The binder, an antibody Fv, covers a patch of strands, loops and part of a helix on a DUF4365 domain-containing protein from Methylobacteriaceae. The surface mixes hydrophobic side chains with positively charged ones.

Target sequence: MISENWSSVSPQQIGQIAEYIARIEFAKQGFSIYIPEVDDRGVDLLIHRDDTGYVKVQVKSLRGTGYVFMRKKHFKPAPDLALCLIVFSGPSFEMFFIPSTRWLTPCGVFRDNDYPEGISAPEYGINLSRKI

Starting design: VH: QVQLVQSGAEVKKPGSSVKVSCKASGYEFKDYFIHWVRQAPGQGLEWIGWILALINSAEYNEKFKGKATITADESTNTAYMELSSLRSEDTAVYYCARDDGNSGFAYWGQGTLVTVSS VL: DIQMTQSPSTLSASVGDRVTITCRSSQSIIDEYGNNLLEWYQQKPGKAPKLLIYKGSTLQSGVPARFSGSGSGTEFTLTISSLQPDDFATYYCFQDFGTDLTFGQGTKVEVK

The heavy chain lies across target V109, F110 and L128 and reaches R102 and R111, both chains meet R130, and the light chain touches K131 and I132. Binder residues are labelled HC (heavy) or LC (light), and unlabelled residues belong to the target. Numbering is sequential along each chain. All structures and outcomes here are predictions from a structural model, plausible but never measured. Each variant is built on the template, the best design so far.

## Variant 1: LC K55Y

LC K55, in CDR-L2, has no stable contact with the target. Basically, LC K55Y pushes predicted binding downward. The variant cannot be placed on the target with confidence, so no contacts are available to explain the loss.

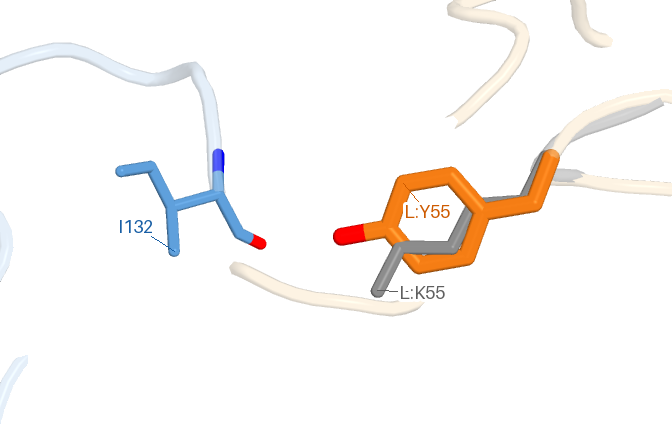
LC K55Y laid onto the template's pose near I132, with the old side chain gray, the new one orange and the target blue. In every panel, a dashed line is a polar contact in that particular model; the text counts only contacts that most of the models share.

## Variant 2: HC N102Y

HC N102, in CDR-H3, rests against R111. Modeling suggests that, upon HC N102Y, the binder retains its affinity. The tyrosine also lies on R111, and LC E39 and LC D96 gain salt bridges to K131 without evident benefit. The starting design remains the template.

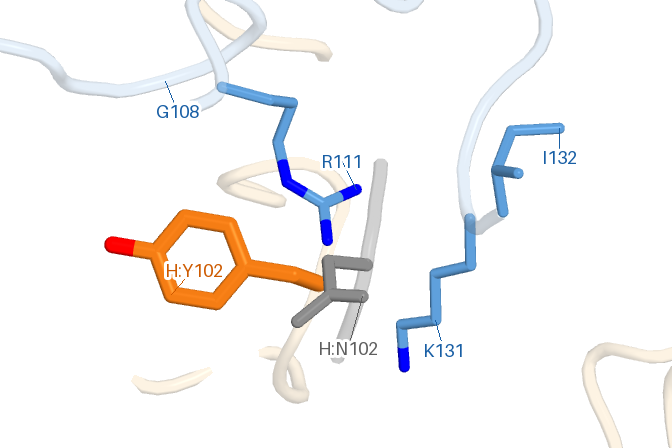
HC N102Y with G108, R111, K131 and I132.

## Variant 3: HC D31A/LC D96H

HC D31, in CDR-H1, forms a salt bridge with R102, touches F110 and shares a backbone hydrogen bond with V109. LC D96, in CDR-L3, pairs with R130. Relative to the template, HC D31A/LC D96H makes the Fv a better predicted binder, and both changes carry forward.

HC A31 keeps the V109 and F110 contacts, while HC E28 takes over R102 and touches C107. LC H96 only grazes R130, K131 and I132, and HC H35 loses its hydrogen bond to R130. The two aspartates may be dispensable because other acids serve both arginines, but neither change can be credited alone.

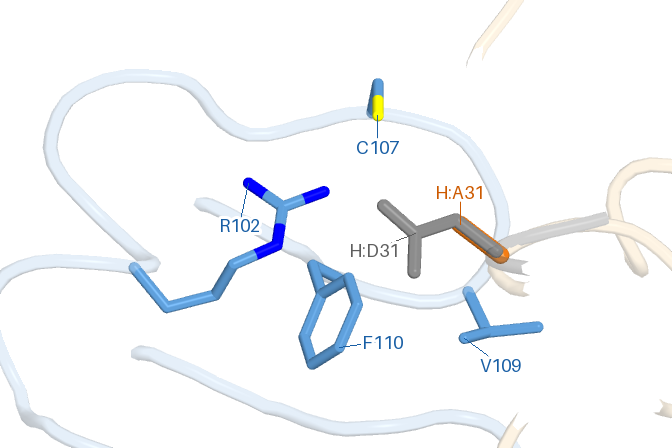
HC D31A with R102, C107, V109 and F110.

## Variant 4: HC D100E/LC H96S

HC D100, in CDR-H3, sits against G108, and LC H96 skims R130 through I132. Basically, HC D100E/LC H96S leaves predicted binding where it is. The glutamate finds no lasting partner, and the serine only brushes R130. CDR-H3 loses contacts with R111 and N127, perhaps offset by a restored hydrogen bond from HC H35 to R130. Neither change is kept.

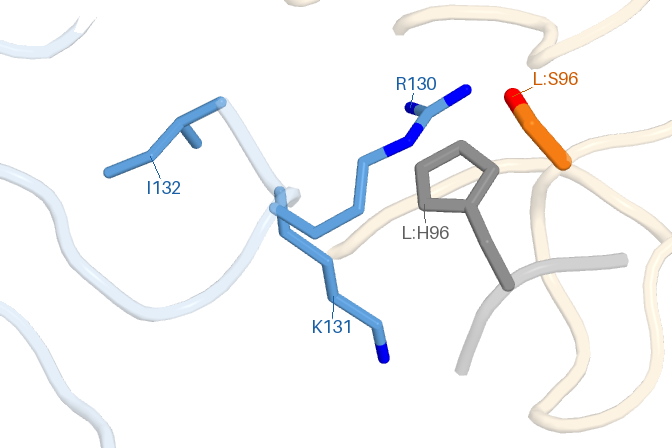
LC H96S with R130, K131 and I132.

## Variant 5: HC G101D

HC G101, in CDR-H3, hydrogen-bonds through its backbone to R111 and N127. Modeling suggests that affinity holds steady upon HC G101D. The aspartate forms a salt bridge with R111 and a hydrogen bond with N127, but HC N102 leaves R111 and LC L37 leaves I132. Gains and losses plausibly cancel, and the template stands.

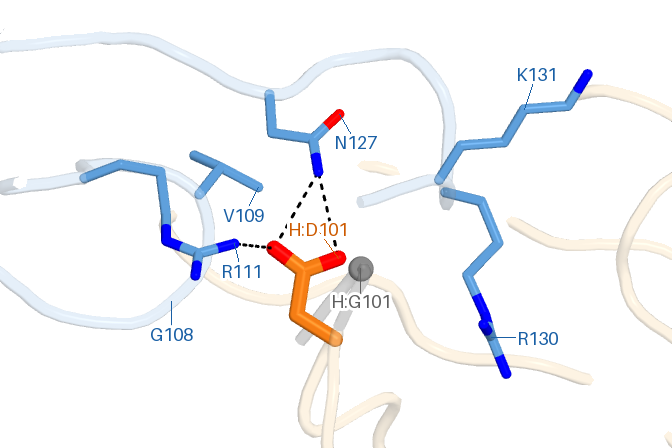
HC G101D with G108, R111, N127 and R130.

## Variant 6: HC G104N

HC G104, further along CDR-H3, makes no consistent target contact. Relative to the template, HC G104N gives an equivalent predicted binder and is set aside. The asparagine hardly reaches R130 and I132, which probably adds little, and the loop's contacts through HC G101 and HC N102 lapse.

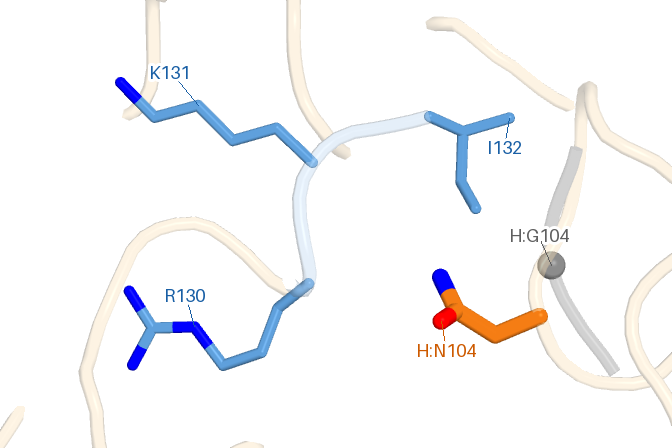
HC G104N with R130, K131 and I132.

## Variant 7: HC W50F/HC L54Y

In CDR-H2, HC W50 touches T65 and R130, and HC L54 leans on F110. Basically, HC W50F/HC L54Y moves computed binding neither way. The phenylalanine keeps R130 but loses T65, while the tyrosine reaches I98 as well as F110. This looks like an even trade of packing, and the template is unchanged.

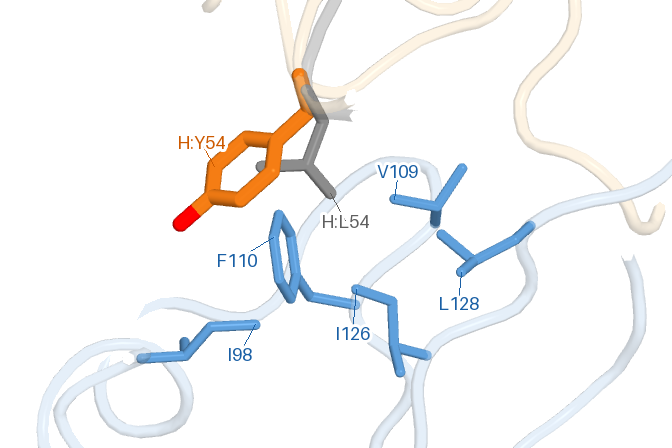
HC L54Y with I98, V109, F110, I126 and L128.

## Variant 8: HC H35V

HC H35, in CDR-H1, makes only glancing contact with R130. Modeling suggests that, upon HC H35V, the binder keeps its affinity. The valine has no regular partner on the target, so the histidine seems to contribute little in this template. The change is not adopted.

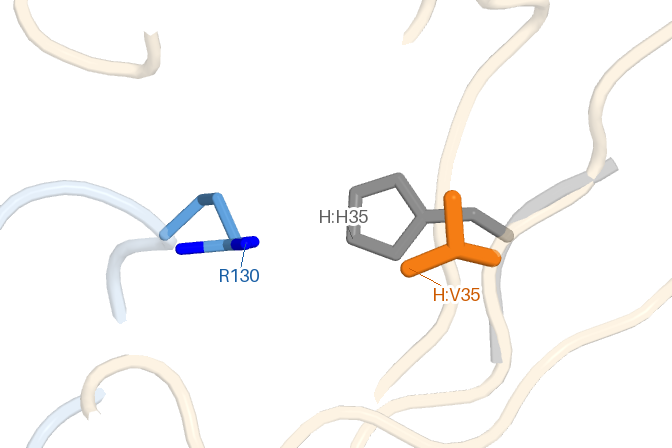
HC H35V with R130.

## Variant 9: HC E28D

HC E28, in CDR-H1, forms a salt bridge with R102 and lies against C107. Relative to the template, HC E28D makes an equally good binder in the model. The shorter acid loses C107 but holds R102, suggesting that charge matters more than length here. The template keeps its glutamate.

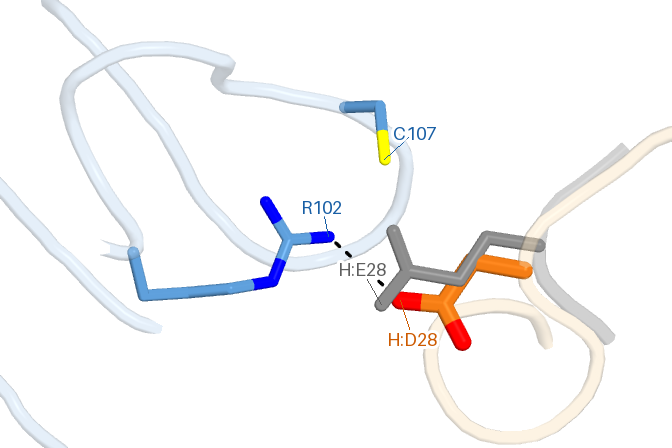
HC E28D with R102 and C107.

## Variant 10: LC L101E

LC L101, in CDR-L3, presses against R130. Basically, LC L101E pushes predicted binding upward, and this variant becomes the template.

The glutamate forms a salt bridge with R130. HC H35 also settles against R130 and LC Y33 against I132, while HC G101 and HC N102 give up their contacts around R111 and N127. The likely gain comes from offering the arginine an opposite charge where leucine offers only a nonpolar surface.

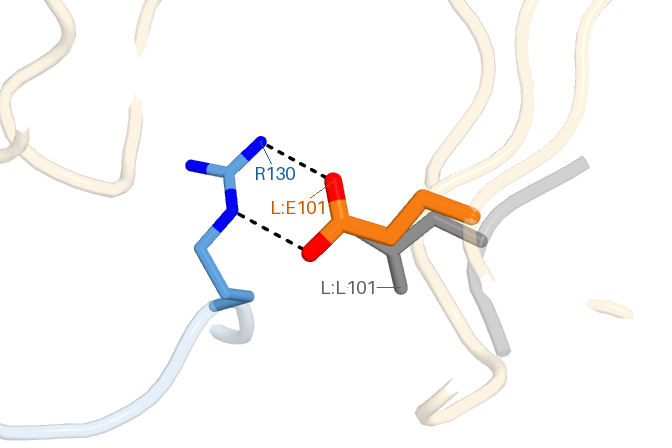
LC L101E with R130.

## Variant 11: HC L54M

HC L54 contacts F110 in the hydrophobic part of the site. Modeling suggests that affinity is preserved upon HC L54M. Methionine makes the same contact, with small shifts in nearby packing, so the position appears to accept several bulky, largely nonpolar side chains. Leucine stays.

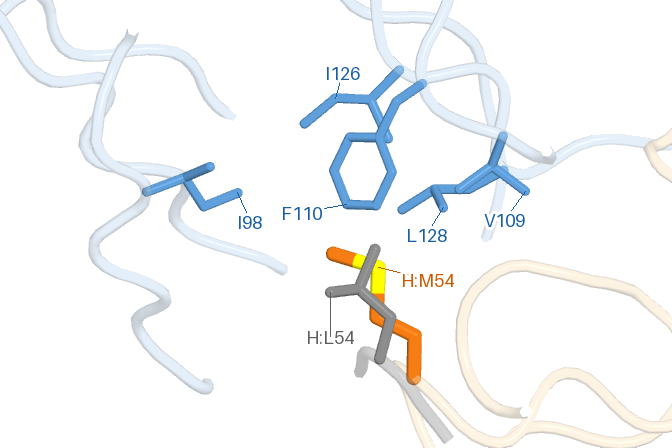
HC L54M with I98, V109, F110, I126 and L128.

## Variant 12: HC E28Q

HC E28, paired with R102 and touching C107, becomes an amide of similar size. Relative to the template, HC E28Q makes the Fv a poorer predicted binder. Glutamine still touches C107, but a hydrogen bond to R102 replaces the salt bridge. Since aspartate is tolerated here, the missing charge is the probable cause.

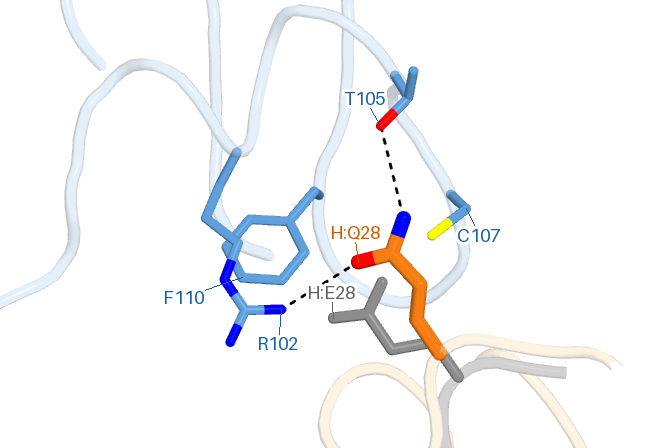
HC E28Q with R102, T105, C107 and F110.

## Variant 13: HC Y32F/LC E101D

HC Y32, in CDR-H1, covers C107 and G108 and hydrogen-bonds to the G108 backbone. LC E101 pairs with R130. Basically, HC Y32F/LC E101D drives modelled binding downward.

Phenylalanine keeps the packing but, lacking the hydroxyl, loses the hydrogen bond. Aspartate keeps the R130 salt bridge, while LC F97 stops resting on K131. The lost hydrogen bond is a plausible cause, though the shorter acid may share the blame.

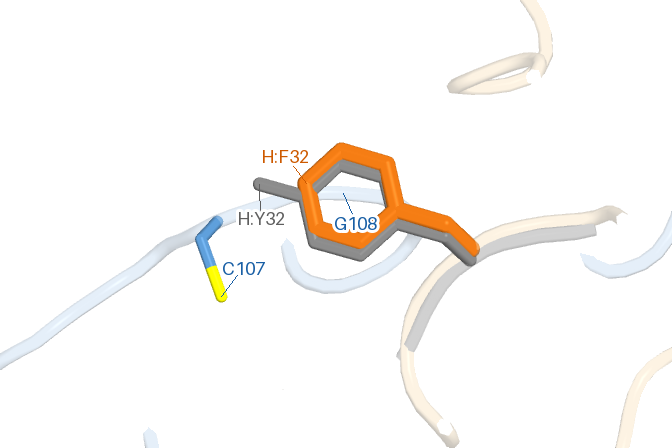
HC Y32F with C107 and G108.

## Variant 14: HC E28D/HC Y32N

Two CDR-H1 residues shrink: HC E28, which meets R102 and C107, and HC Y32, which meets C107 and G108. Modeling suggests that, upon HC E28D/HC Y32N, the binder loses a great deal of affinity.

The aspartate keeps both contacts, but the asparagine scarcely reaches G108, and HC D100 loses G108 and R111. Because HC E28D alone is neutral on an earlier template, removal of the tyrosine's ring and hydrogen bond probably accounts for most of the drop.

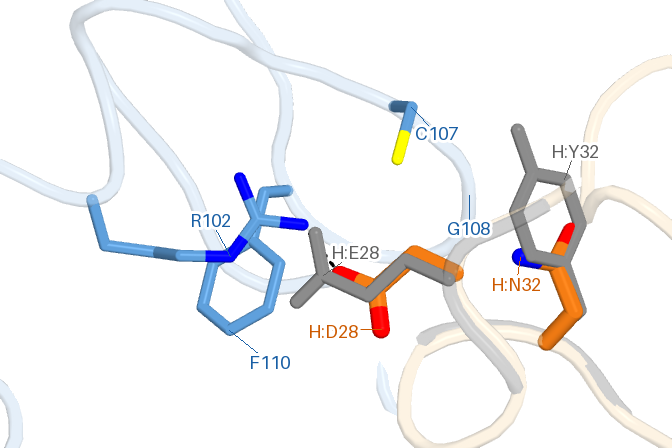
HC E28D/HC Y32N with R102, C107, G108 and F110.

## Variant 15: HC E28P

Proline replaces HC E28, the partner of R102 and neighbour of C107. Relative to the template, HC E28P yields a weaker predicted binder and is dropped. The C107 contact survives, but the salt bridge does not, and new contacts from HC N102 and LC K55 to I132 fail to compensate. As with glutamine, lost charge is the simplest reading.

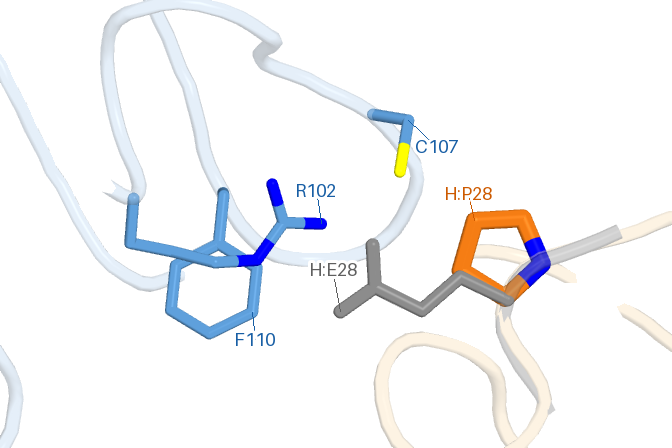
HC E28P with R102, C107 and F110.

## Variant 16: HC K30D

HC K30, in CDR-H1, has no stable target contact, though in the starting design its positive charge sits close to R102. Basically, HC K30D lifts predicted binding, and the change joins the template. The aspartate forms a salt bridge with R102 alongside HC E28. Reversing the charge likely turns a repulsion into an attraction.

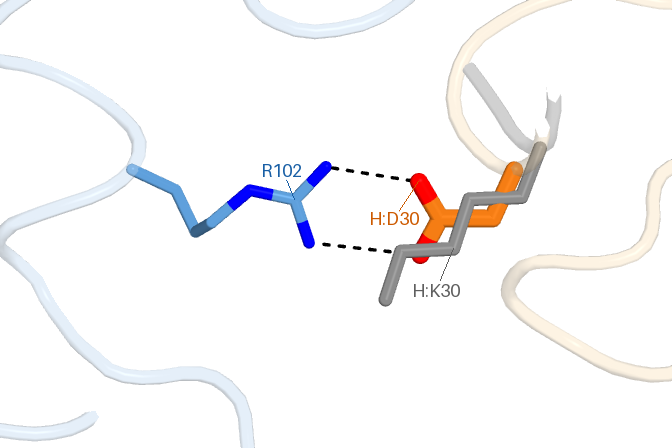
HC K30D with R102.

## Variant 17: HC G101D

In the present template, HC G101 has lost its backbone bonds to R111 and N127 and only brushes S129, R130 and I132. Modeling suggests that, upon HC G101D, the binder gains affinity, and the change is kept.

The aspartate lies against G108 and hydrogen-bonds to its backbone, while HC N102 gains hydrogen bonds to R130 and the S129 backbone. HC L54 picks up I126, and HC F33 releases V109. The same change is neutral in variant 5, before LC L101E and HC K30D. CDR-H3 probably sits differently now, so the aspartate adds hydrogen bonds where earlier it replaces existing ones.

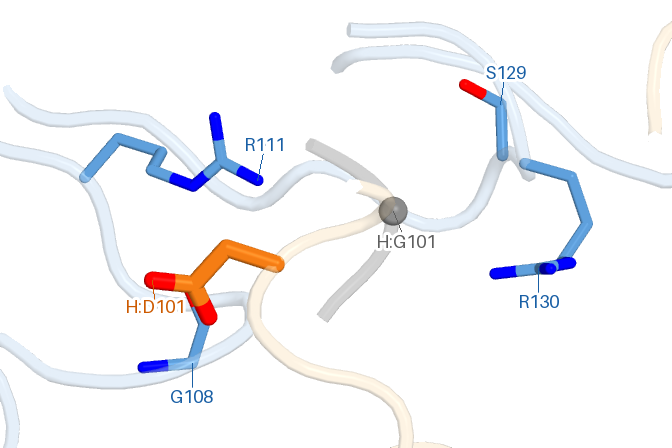
HC G101D with G108, R111, S129 and R130.

## The resulting design

Variant 17 is the best overall, carrying HC K30D/HC D31A/HC G101D/LC D96H/LC L101E. It is predicted to bind far better than the starting design, and its interface is modelled with confidence.

Final sequence: VH: QVQLVQSGAEVKKPGSSVKVSCKASGYEFDAYFIHWVRQAPGQGLEWIGWILALINSAEYNEKFKGKATITADESTNTAYMELSSLRSEDTAVYYCARDDDNSGFAYWGQGTLVTVSS VL: DIQMTQSPSTLSASVGDRVTITCRSSQSIIDEYGNNLLEWYQQKPGKAPKLLIYKGSTLQSGVPARFSGSGSGTEFTLTISSLQPDDFATYYCFQHFGTDETFGQGTKVEVK

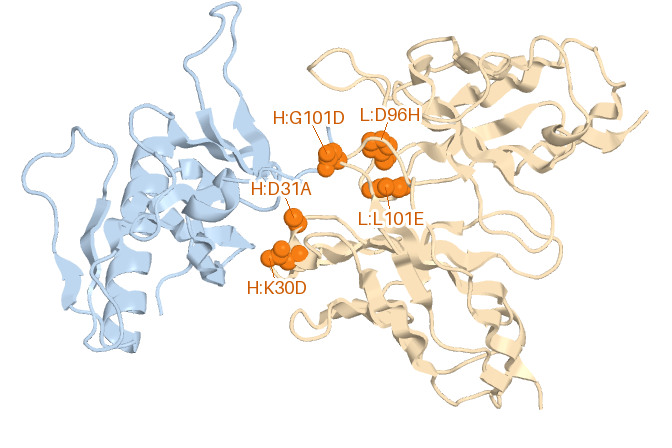
The whole final complex, with the target pale blue, the binder pale orange and the side chains that differ from the start as orange spheres.

## What this target wants

The predictions favor well-placed acids facing two arginines: HC E28 and HC D30 at R102, and HC D99 and LC E101 at R130. Not every salt bridge is needed, since HC D31 and LC D96 can be replaced together with a predicted gain. At C107 and G108, the model favors tyrosine at HC 32, for its ring and possibly its hydroxyl. Aspartate at HC 101 bonds to the same loop, though its benefit depends on the surrounding design.

HC L52, HC L54 and HC I55 cover the hydrophobic patch of F96, V109, F110, I126 and L128, with some freedom among bulky side chains at HC 54. HC F33, HC H35 and HC W50 set their rings around R130.

The predictions argue against an uncharged residue at HC 28, lysine at HC 30, tyrosine at LC 55 and the pair HC Y32F/LC E101D. Above all, they appear to disfavor a small polar side chain in place of HC Y32.